The target here is a BTB domain-containing protein from Triticinae, the group of grasses that includes wheat; BTB domains commonly serve as protein-protein interaction modules. The binder is a 73-residue minibinder built from helices. Every structure and every effect on binding described below was computed by a structure prediction model scoring the interface; nothing was measured in a lab.

Target sequence: MLKGGEGADVTFTVAGQSFLAHRCVLAARSPVFKAELFGMMNETLAQSIKINGMEPSIFKALLHFIYTDSLPDDRHAEDRHTEMQHLLVAADRYGVDRLMAMCEEKLCRSINVKTVATTLALAEQHHCVHLKRACLEFLSSRDVRQAVKETDGFRHLVASCPSVILEIFDKPPPLS

Starting design: SNFKRIVYLLLFEYYIDKTKAALKKHPGDQELKRLLADRNRIYAKLDNGELDEEIDRQAASVILQYVAWAKRQ

Computed backbone of the complex, before any changes:
């Protein structure tokens, strides 16, 4: 069905890669796709839709979940945490609440020194209460914080924009 | 909140080694000496679980002043 493209009526382009899909399946599982595919009638039904700001592998995993209610096979643990971060963002973008909750659960179980600073920032931005709490508990240990301050992820955040990090505290909640 | 306090702890723990190294290179720099003293006083409060509006303002100020000092070098 998804792989065969049988009865597909929309095409998505993601960084030059094409994905065939079914408007009714997407709309049934995503309120955002429902609004975009049935609420915006300025385009033809056969029109290609460009997706910006997402890697093709993440869009593929999003579609896989929408069609099968399951996640793809596990990857290497190191890459899997970062992929779950990106998939959580995609799930939030398209209002796929069950996928978002699954990503949050998997991220909670794989909190680690290398990525926790980035995961905490993402949990704050996307209002992931349980993930945020788990990251803060992990960071409550001084030994953990000493290790985290030496990570590439943390150094990149601090070196790029220390004032931007402080502005996160003053930023109002995003409009939903 | 505990989020803000943890982030300030991370930032202060990150910058302390750099501040100490800078003071070794510039041992007469009175601005660095004041920044280190202020950082240590505020860090002690944060580490003790304290965060209010005044501590928040002071913590942000110390970080921004160090960043400004570092850019002038």
């Amino acid at each position: 069905m998804l792989k065969g493209g049988e009865g597909a009526d929309v095409t998505f382009t993601v960084a030059g890669q094409s994905f065939l899909a079914h408007r009714c399946v997407l709309a049934a599982r995503s309120p955002v796709f429902k609004a975009e595919l049935f609420g915006m009638m300025n385009e033809t039904l056969a029109q290609s839709i460009k997706i910006n700001g997402m890697e093709p592998s993440i869009f593929k995993a999003l579609l896989h979940f929408i069609y099968t209610d399951s996640l793809p096979d596990d990857r290497h643990a190191e890459d899997r945490h970062t992929e779950m971060q990106h998939l959580l963002v995609a799930a939030d973008r398209y209002g796929v609440d069950r996928l978002m909750a699954m990503c949050e659960e998997k991220l909670c179980r794989s909190i680690n020194v290398k990525t926790v600073a980035t995961t905490l920032a993402l949990a704050e931005q996307h209002h992931c209460v349980h993930l945020k709490r788990a990251c803060l508990e992990f960071l409550s240990s001084r030994d953990v914080r000493q290790a985290v301050k030496e990570t590439d992820g943390f150094r990149h955040l601090v070196a790029s924009c220390p004032s931007v990090i402080l502005e996160i505290f003053d930023k109002p909640p995003p409009l939903s | 909140s505990n989020f803000k306090r943890i982030v300030y702890l991370l930032l202060f723990e990150y910058y302390i080694d750099k501040t100490k190294a800078a003071l070794k290179k510039h041992p007469g720099d009175q601005e660095l000496k004041r920044l280190l003293a202020d950082r240590n006083r505020i860090y002690a409060k944060l580490d003790n679980g304290e965060l209010d509006e005044e501590i928040d303002r002071q913590a942000a100020s110390v970080i921004l002043q160090y960043v400004a000092w570092a850019k002038r070098q």

In the starting model, the binder laid its first helix across a patch of target helices, and that helix made nearly all the contacts. Near its beginning, F3 sat among the target's L120, E124, K132, L136 and F169, while I6 touched L136 and L139. K4, V7 and Y8 all met the target's F169. Further along, L10 reached R145, V148 and F154, L11 touched I165, and Y14 lay against K149, F154 and V158. Two acids added charge pairing: E13 with the target's R145, and D17 with its K149, although D17 also sat close to the target's like-charged E150. The third helix contributed a single contact, from V67 to P162. The site is therefore a mix: greasy side chains in the middle, with basic residues threaded through them.

Round 1 combined Y14F, K18E and D52N. Y14, on helix 1, touched the target's K149, F154 and V158. K18, one turn further along, had no steady contact, and neither did D52, in a loop. The trio was predicted to improve binding and became the incumbent. F14 kept F154 and V158 but let go of K149, while E18 and N52 still touched nothing steadily. One possible reason is that E18 put a negative charge where the target is rich in positive ones, but the edits came together and the gain can't be assigned to any one of them.

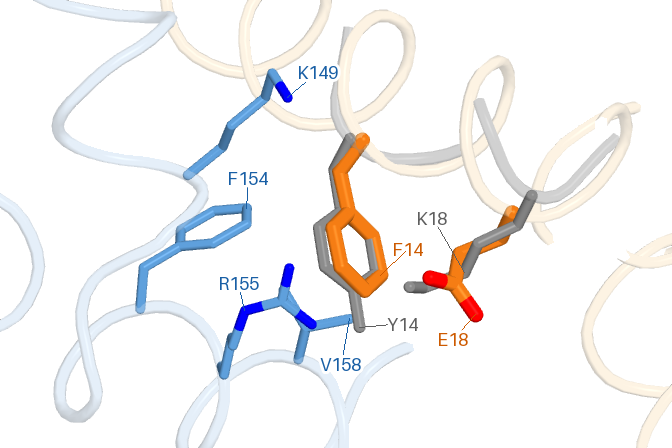
Y14F and K18E beside the target's K149, F154, R155 and V158, with the old side chains in gray, the new ones in orange and the target's residues in blue. Each close-up shows one of several predicted models, with close polar atoms joined by dashes; some don't hold up in repeat predictions, and the text doesn't count them.

Round 2 tried I6M. I6, on helix 1, rested against the target's L136, L139 and S140. By the model, the variant was less likely to bind, so the incumbent stayed. M6 held on to L136 and S140 but lost L139. Methionine is greasy too, but longer and more flexible, and it probably filled this spot less well.

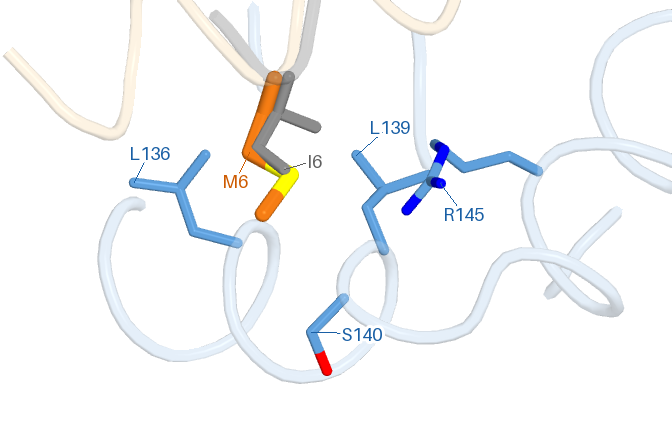
I6M near the target's L136, L139, S140 and R145.

Round 3 was K71E, a charge reversal near the end of helix 3, where K71 had no steady contact with the target. The prediction barely moved, and the incumbent was kept. E71 touched nothing either, which fits a position too remote for its charge to matter much.

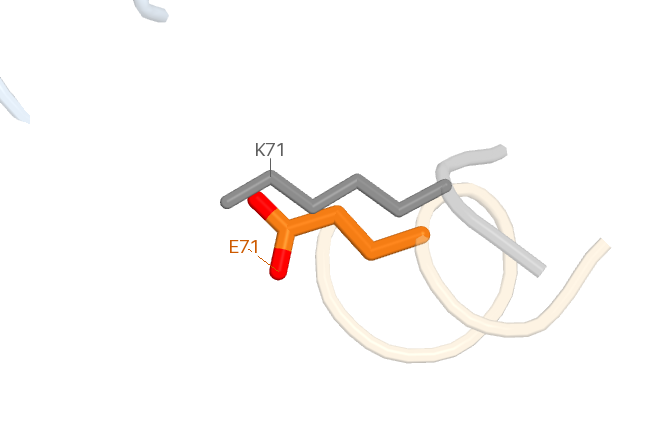
K71E on helix 3, with no target residue close enough to draw.

Round 4 joined V7A, E18K and V67N. V7 touched the target's F169 from helix 1, V67 touched P162 from helix 3, and E18 had no steady contact. Together they were predicted to impair binding severely, and the incumbent stood. The model could no longer place the binder with confidence, so there are no new contacts to read. Two edits shrank or removed greasy surface at contact points, which may have contributed, but the share of each is unknown.

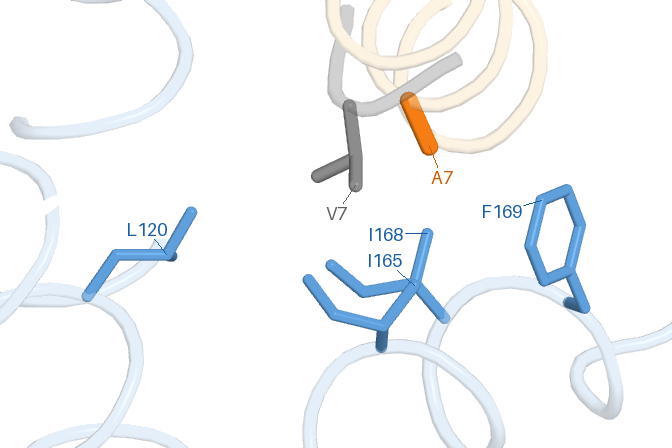
V7A near the target's L120, I165, I168 and F169.

Round 5 trimmed one side chain with L10A. L10, in the middle of helix 1, touched the target's R145, V148 and F154. The variant scored below the incumbent, which was retained. A10 reached only F154, and the likely reason is simple: alanine is too small to cover what leucine covered.

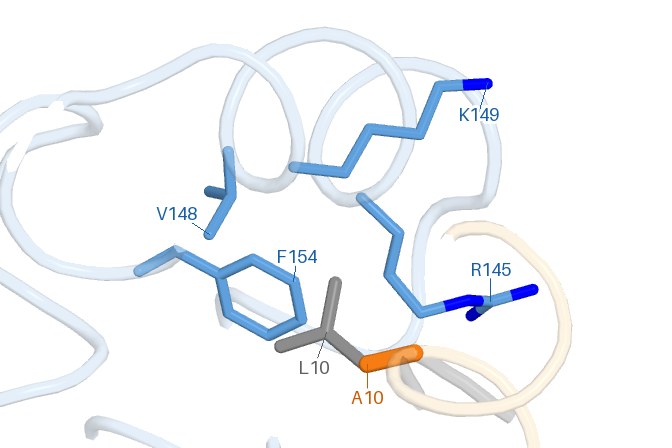
L10A among the target's R145, V148, K149 and F154.

Round 6 brought back I6M, now with E13D and A60G. I6 touched L136, L139 and S140; E13 paired its charge with the target's R145; A60, on helix 3, only grazed L166. This set was predicted to weaken binding by a wide margin, and it was not carried forward. No trustworthy placement emerged. I6M had already looked unfavorable alone, but the much larger drop can't be divided among the three. Aspartate does keep the negative charge of glutamate on a shorter side chain, which may have reached R145 less well.

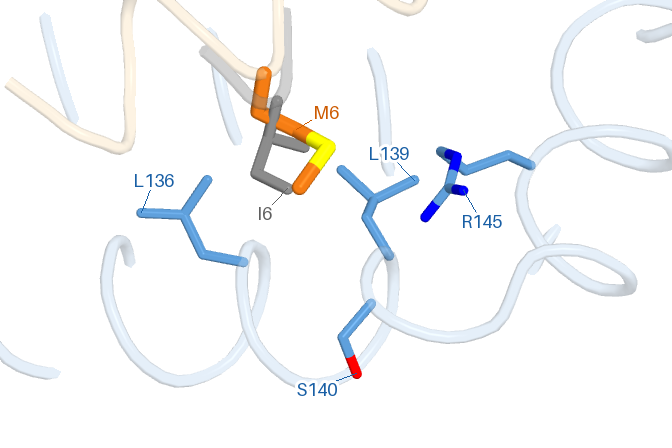
I6M near the target's L136, L139, S140 and R145.

Round 7 paired two helix 1 edits, F3L and Y8W, with A60K on helix 3. F3 touched L120, E124, K132, L136 and F169; Y8 touched F169; A60 had its slight brush with L166. The combination was less likely to bind, by the model, and the incumbent remained. L3 kept only L136, W8 moved to L166, and V67 lost P162. K60 did gain a salt bridge with the target's D170, but this evidently did not make up for the rest.

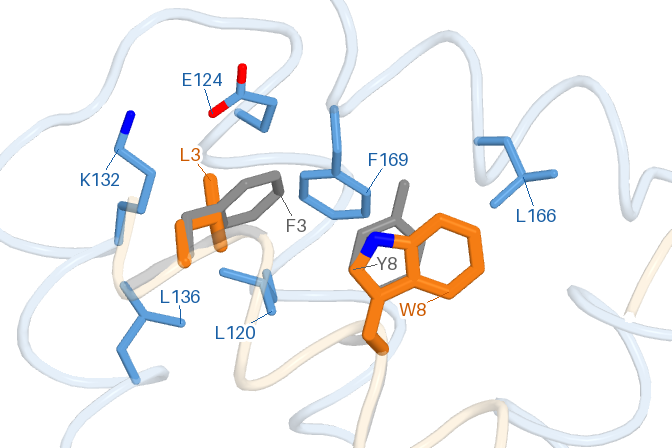
F3L and Y8W near the target's L120, E124, K132, L136, L166 and F169.

Round 8 combined Y8L, L9F and V67L. Y8 touched F169, L9 touched R145, and V67 touched P162. The result scored far below the incumbent, which held its place. The binder had no reliable position in the model, so no contacts can be compared. All three replacements were greasy, which suggests that hydrophobicity alone is not enough and that size and shape matter as well.

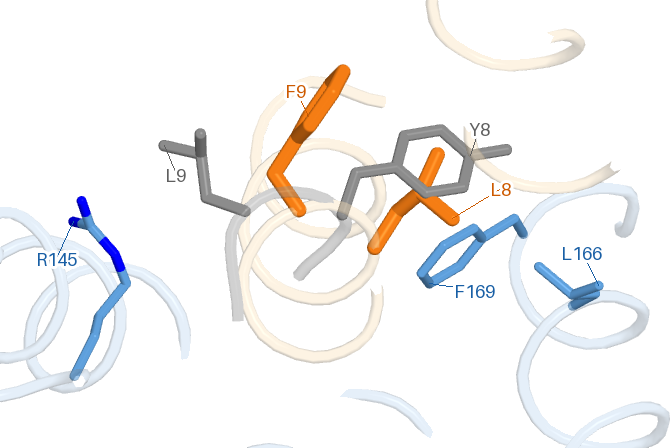
Y8L and L9F, laid onto the earlier design's position, near the target's R145, L166 and F169.

Round 9 was R39F, on helix 2, where R39 had no steady contact with the target. It was predicted to strengthen binding greatly, and the variant became the new incumbent. Yet F39 did not touch the target either, so the contacts don't explain the gain. A greasy ring there may have helped the binder hold its own shape, but that is only an inference.

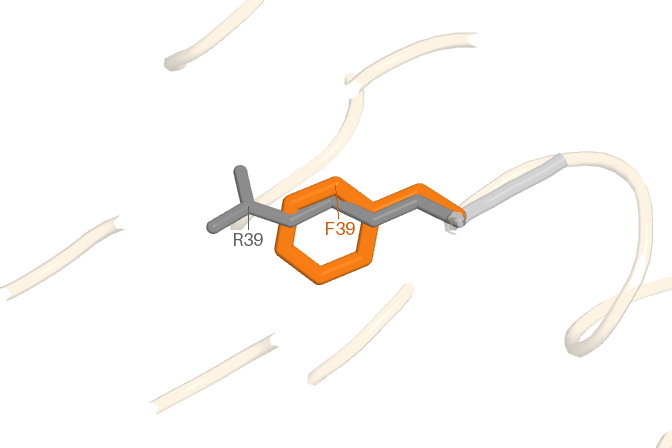
R39F on helix 2, with no target residue close enough to draw.

Round 10 made a small change on helix 3, V67I, at the residue that touched the target's P162. Binding was predicted to be essentially unchanged, and the incumbent stayed. I67 kept the P162 contact, as might be expected from a side chain that is just as greasy and only slightly larger.

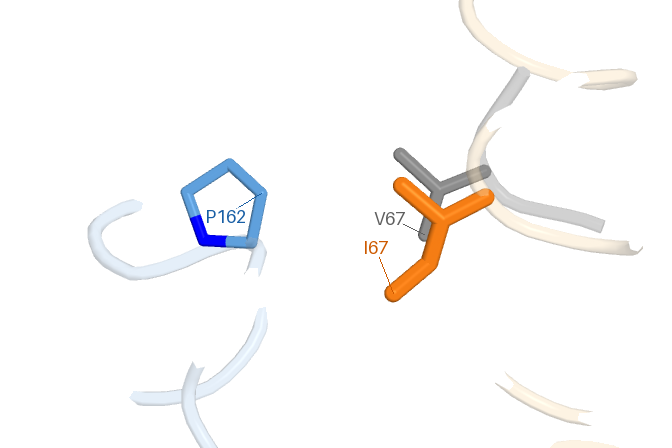
V67I beside the target's P162.

Round 11 put a proline into helix 1 with E13P. E13 touched the target's R145 and formed a salt bridge with it. The edit was predicted to impair binding, and the incumbent was kept. P13 touched K149 instead; L10 lost its own contact with K149, and F14 lost R155. A new salt bridge between the binder's D47 and the target's R142 did not rescue the score. Losing a negative charge opposite R145 is a likely cause.

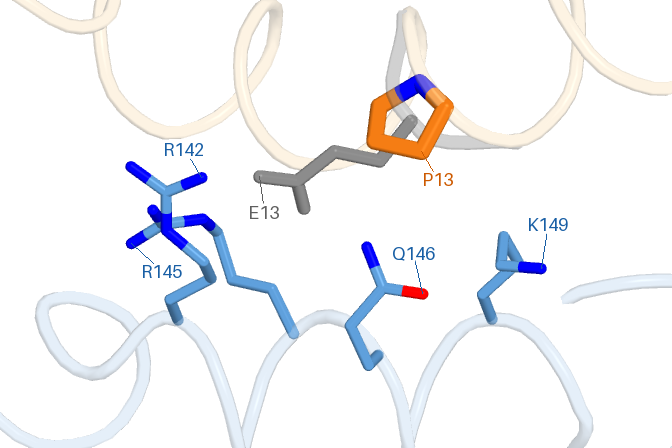
E13P near the target's R142, R145, Q146 and K149.

Round 12 tested proline elsewhere, with E53P on helix 3. E53 had no steady contact with the target. The score came out about level, and the incumbent was not replaced. P53 made no contact either, so the interface itself offered little reason for a change.

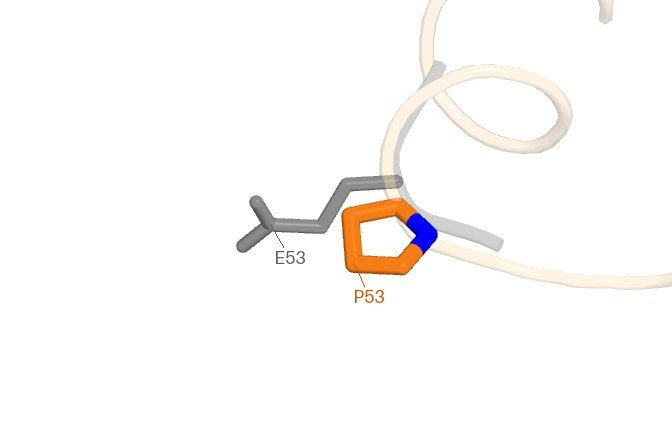
E53P on helix 3, with no target residue close enough to draw.

Round 13 swapped one basic residue for another, K4R, on helix 1, where K4 lay against the target's F169. The model saw no clear difference, and the incumbent carried on. R4 formed a hydrogen bond to the backbone of F169 and a salt bridge with D170. Those extra contacts brought no visible benefit, perhaps because the positive charge was already in place.

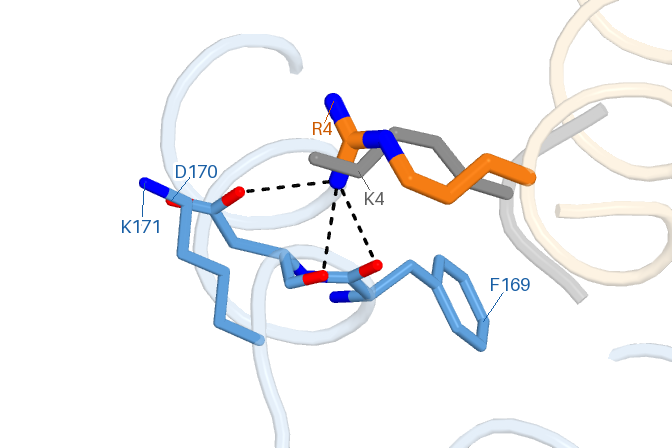
K4R near the target's F169, D170 and K171.

Round 14 returned to the middle of helix 1 with L10V. L10 now touched the target's R145, V148, K149 and F154. Binding was predicted to be far weaker, so the edit was dropped. V10 kept R145 and F154 but lost V148 and K149. Valine is shorter than leucine and probably left part of the surface uncovered, though size alone doesn't explain why its drop was larger than alanine's against the earlier incumbent.

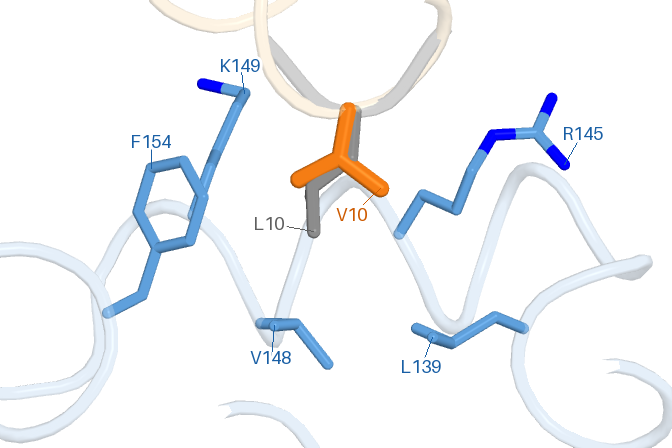
L10V among the target's L139, R145, V148, K149 and F154.

Round 15 placed an acid on helix 3 with A60D. A60 touched the target's L166. The variant scored neither clearly above nor clearly below the incumbent, which stayed. D60 still touched L166, while K4 and Y8 both lost F169 in the model. Why those losses cost so little is not clear from the contacts.

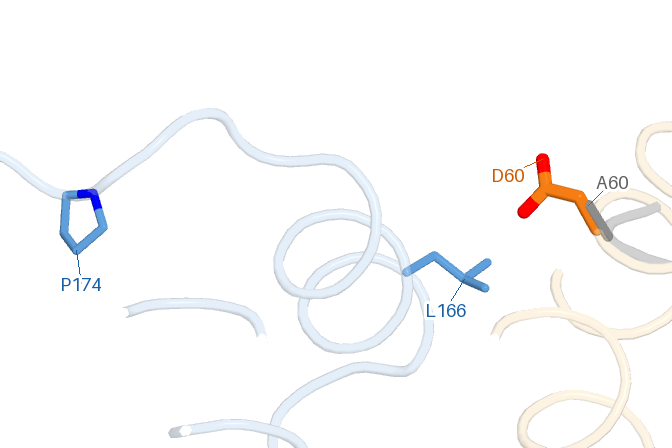
A60D near the target's L166 and P174.

Round 16 changed three helix 1 contact residues at once: F3L, I6V and F14R. F3 touched L120, K132, L136 and F169; I6 touched L136, L139 and S140; F14 touched F154, R155 and V158. The set was much less likely to bind, by the model, and was discarded. The binder could not be placed with confidence. F14R would bring a positive charge up to the target's R155, a plausible source of repulsion, but the other two edits may have mattered just as much.

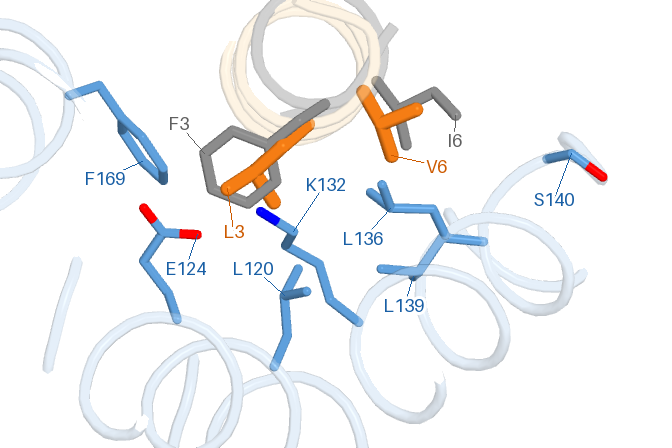
F3L and I6V near the target's L120, E124, K132, L136, L139, S140 and F169.

Round 17 combined K4E, F14L and R57T. K4 touched F169, F14 touched F154, R155 and V158, and R57, on helix 3, had no steady contact. The trio was predicted to weaken binding severely, and the incumbent survived. E4 still touched F169, L14 kept F154 and V158 but lost R155, and T57 touched nothing. Reversing the charge at position 4, close to the target's acidic D170, may have hurt, though the edits can't be separated.

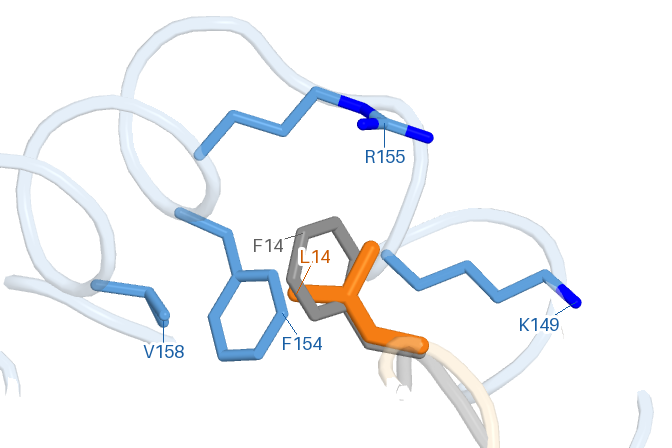
F14L near the target's K149, F154, R155 and V158.

Round 18 was F3D, which put an acid in place of the aromatic ring that touched the target's L120, K132, L136 and F169. It scored above the incumbent and took its place. That happened even though D3 kept only L136 and Y8 lost F169. The contact list alone would not have suggested a gain; a negative charge in the neighborhood of K132 may help, but no salt bridge was modelled there.

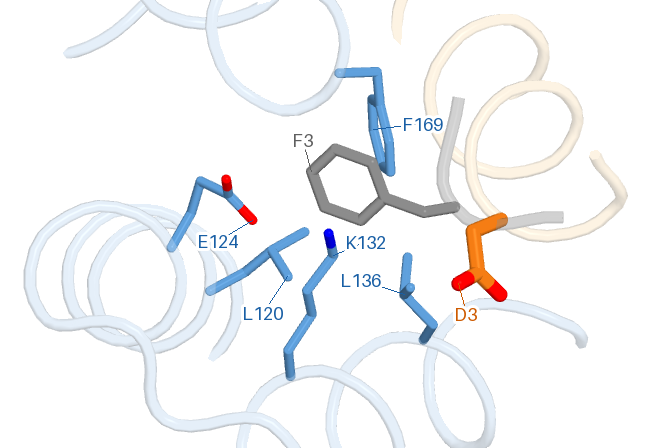
F3D near the target's L120, E124, K132, L136 and F169.

That variant was the overall best, predicted to bind far better than the starting design. It carries F3D, Y14F, K18E, R39F and D52N.

Final design: SNDKRIVYLLLFEFYIDETKAALKKHPGDQELKRLLADFNRIYAKLDNGELNEEIDRQAASVILQYVAWAKRQ

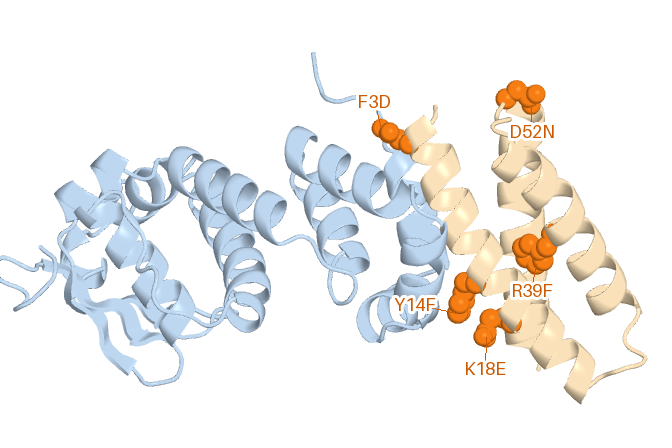
The whole final complex, with the target in pale blue, the binder in pale orange and the side chains that differ from the start as orange spheres.

The predictions favor a binder whose first helix does most of the work. Position 10 needs leucine, since both shorter side chains tested alone cost predicted binding. Position 6 favors isoleucine over methionine. Position 13 favors glutamate, which in the final model pairs with the target's R145, and proline there is best avoided. At position 14 phenylalanine looks suitable, while leucine and arginine appeared only in losing combinations. Position 4 accepts lysine or arginine, fitting the target's nearby D170; glutamate is doubtful. In the final model E18 also pairs with the target's R155, in keeping with a site that welcomes acids beside its basic residues.

Position 3 is a caution against counting contacts: aspartate did better than phenylalanine while touching less. On helix 3, valine or isoleucine at position 67 suits P162, whereas asparagine and leucine were tried only in sets that failed badly. Positions 53 and 71 tolerated change. Position 39 shows that a residue far from the target can still matter a great deal, so the binder's own build deserves as much attention as its contact surface.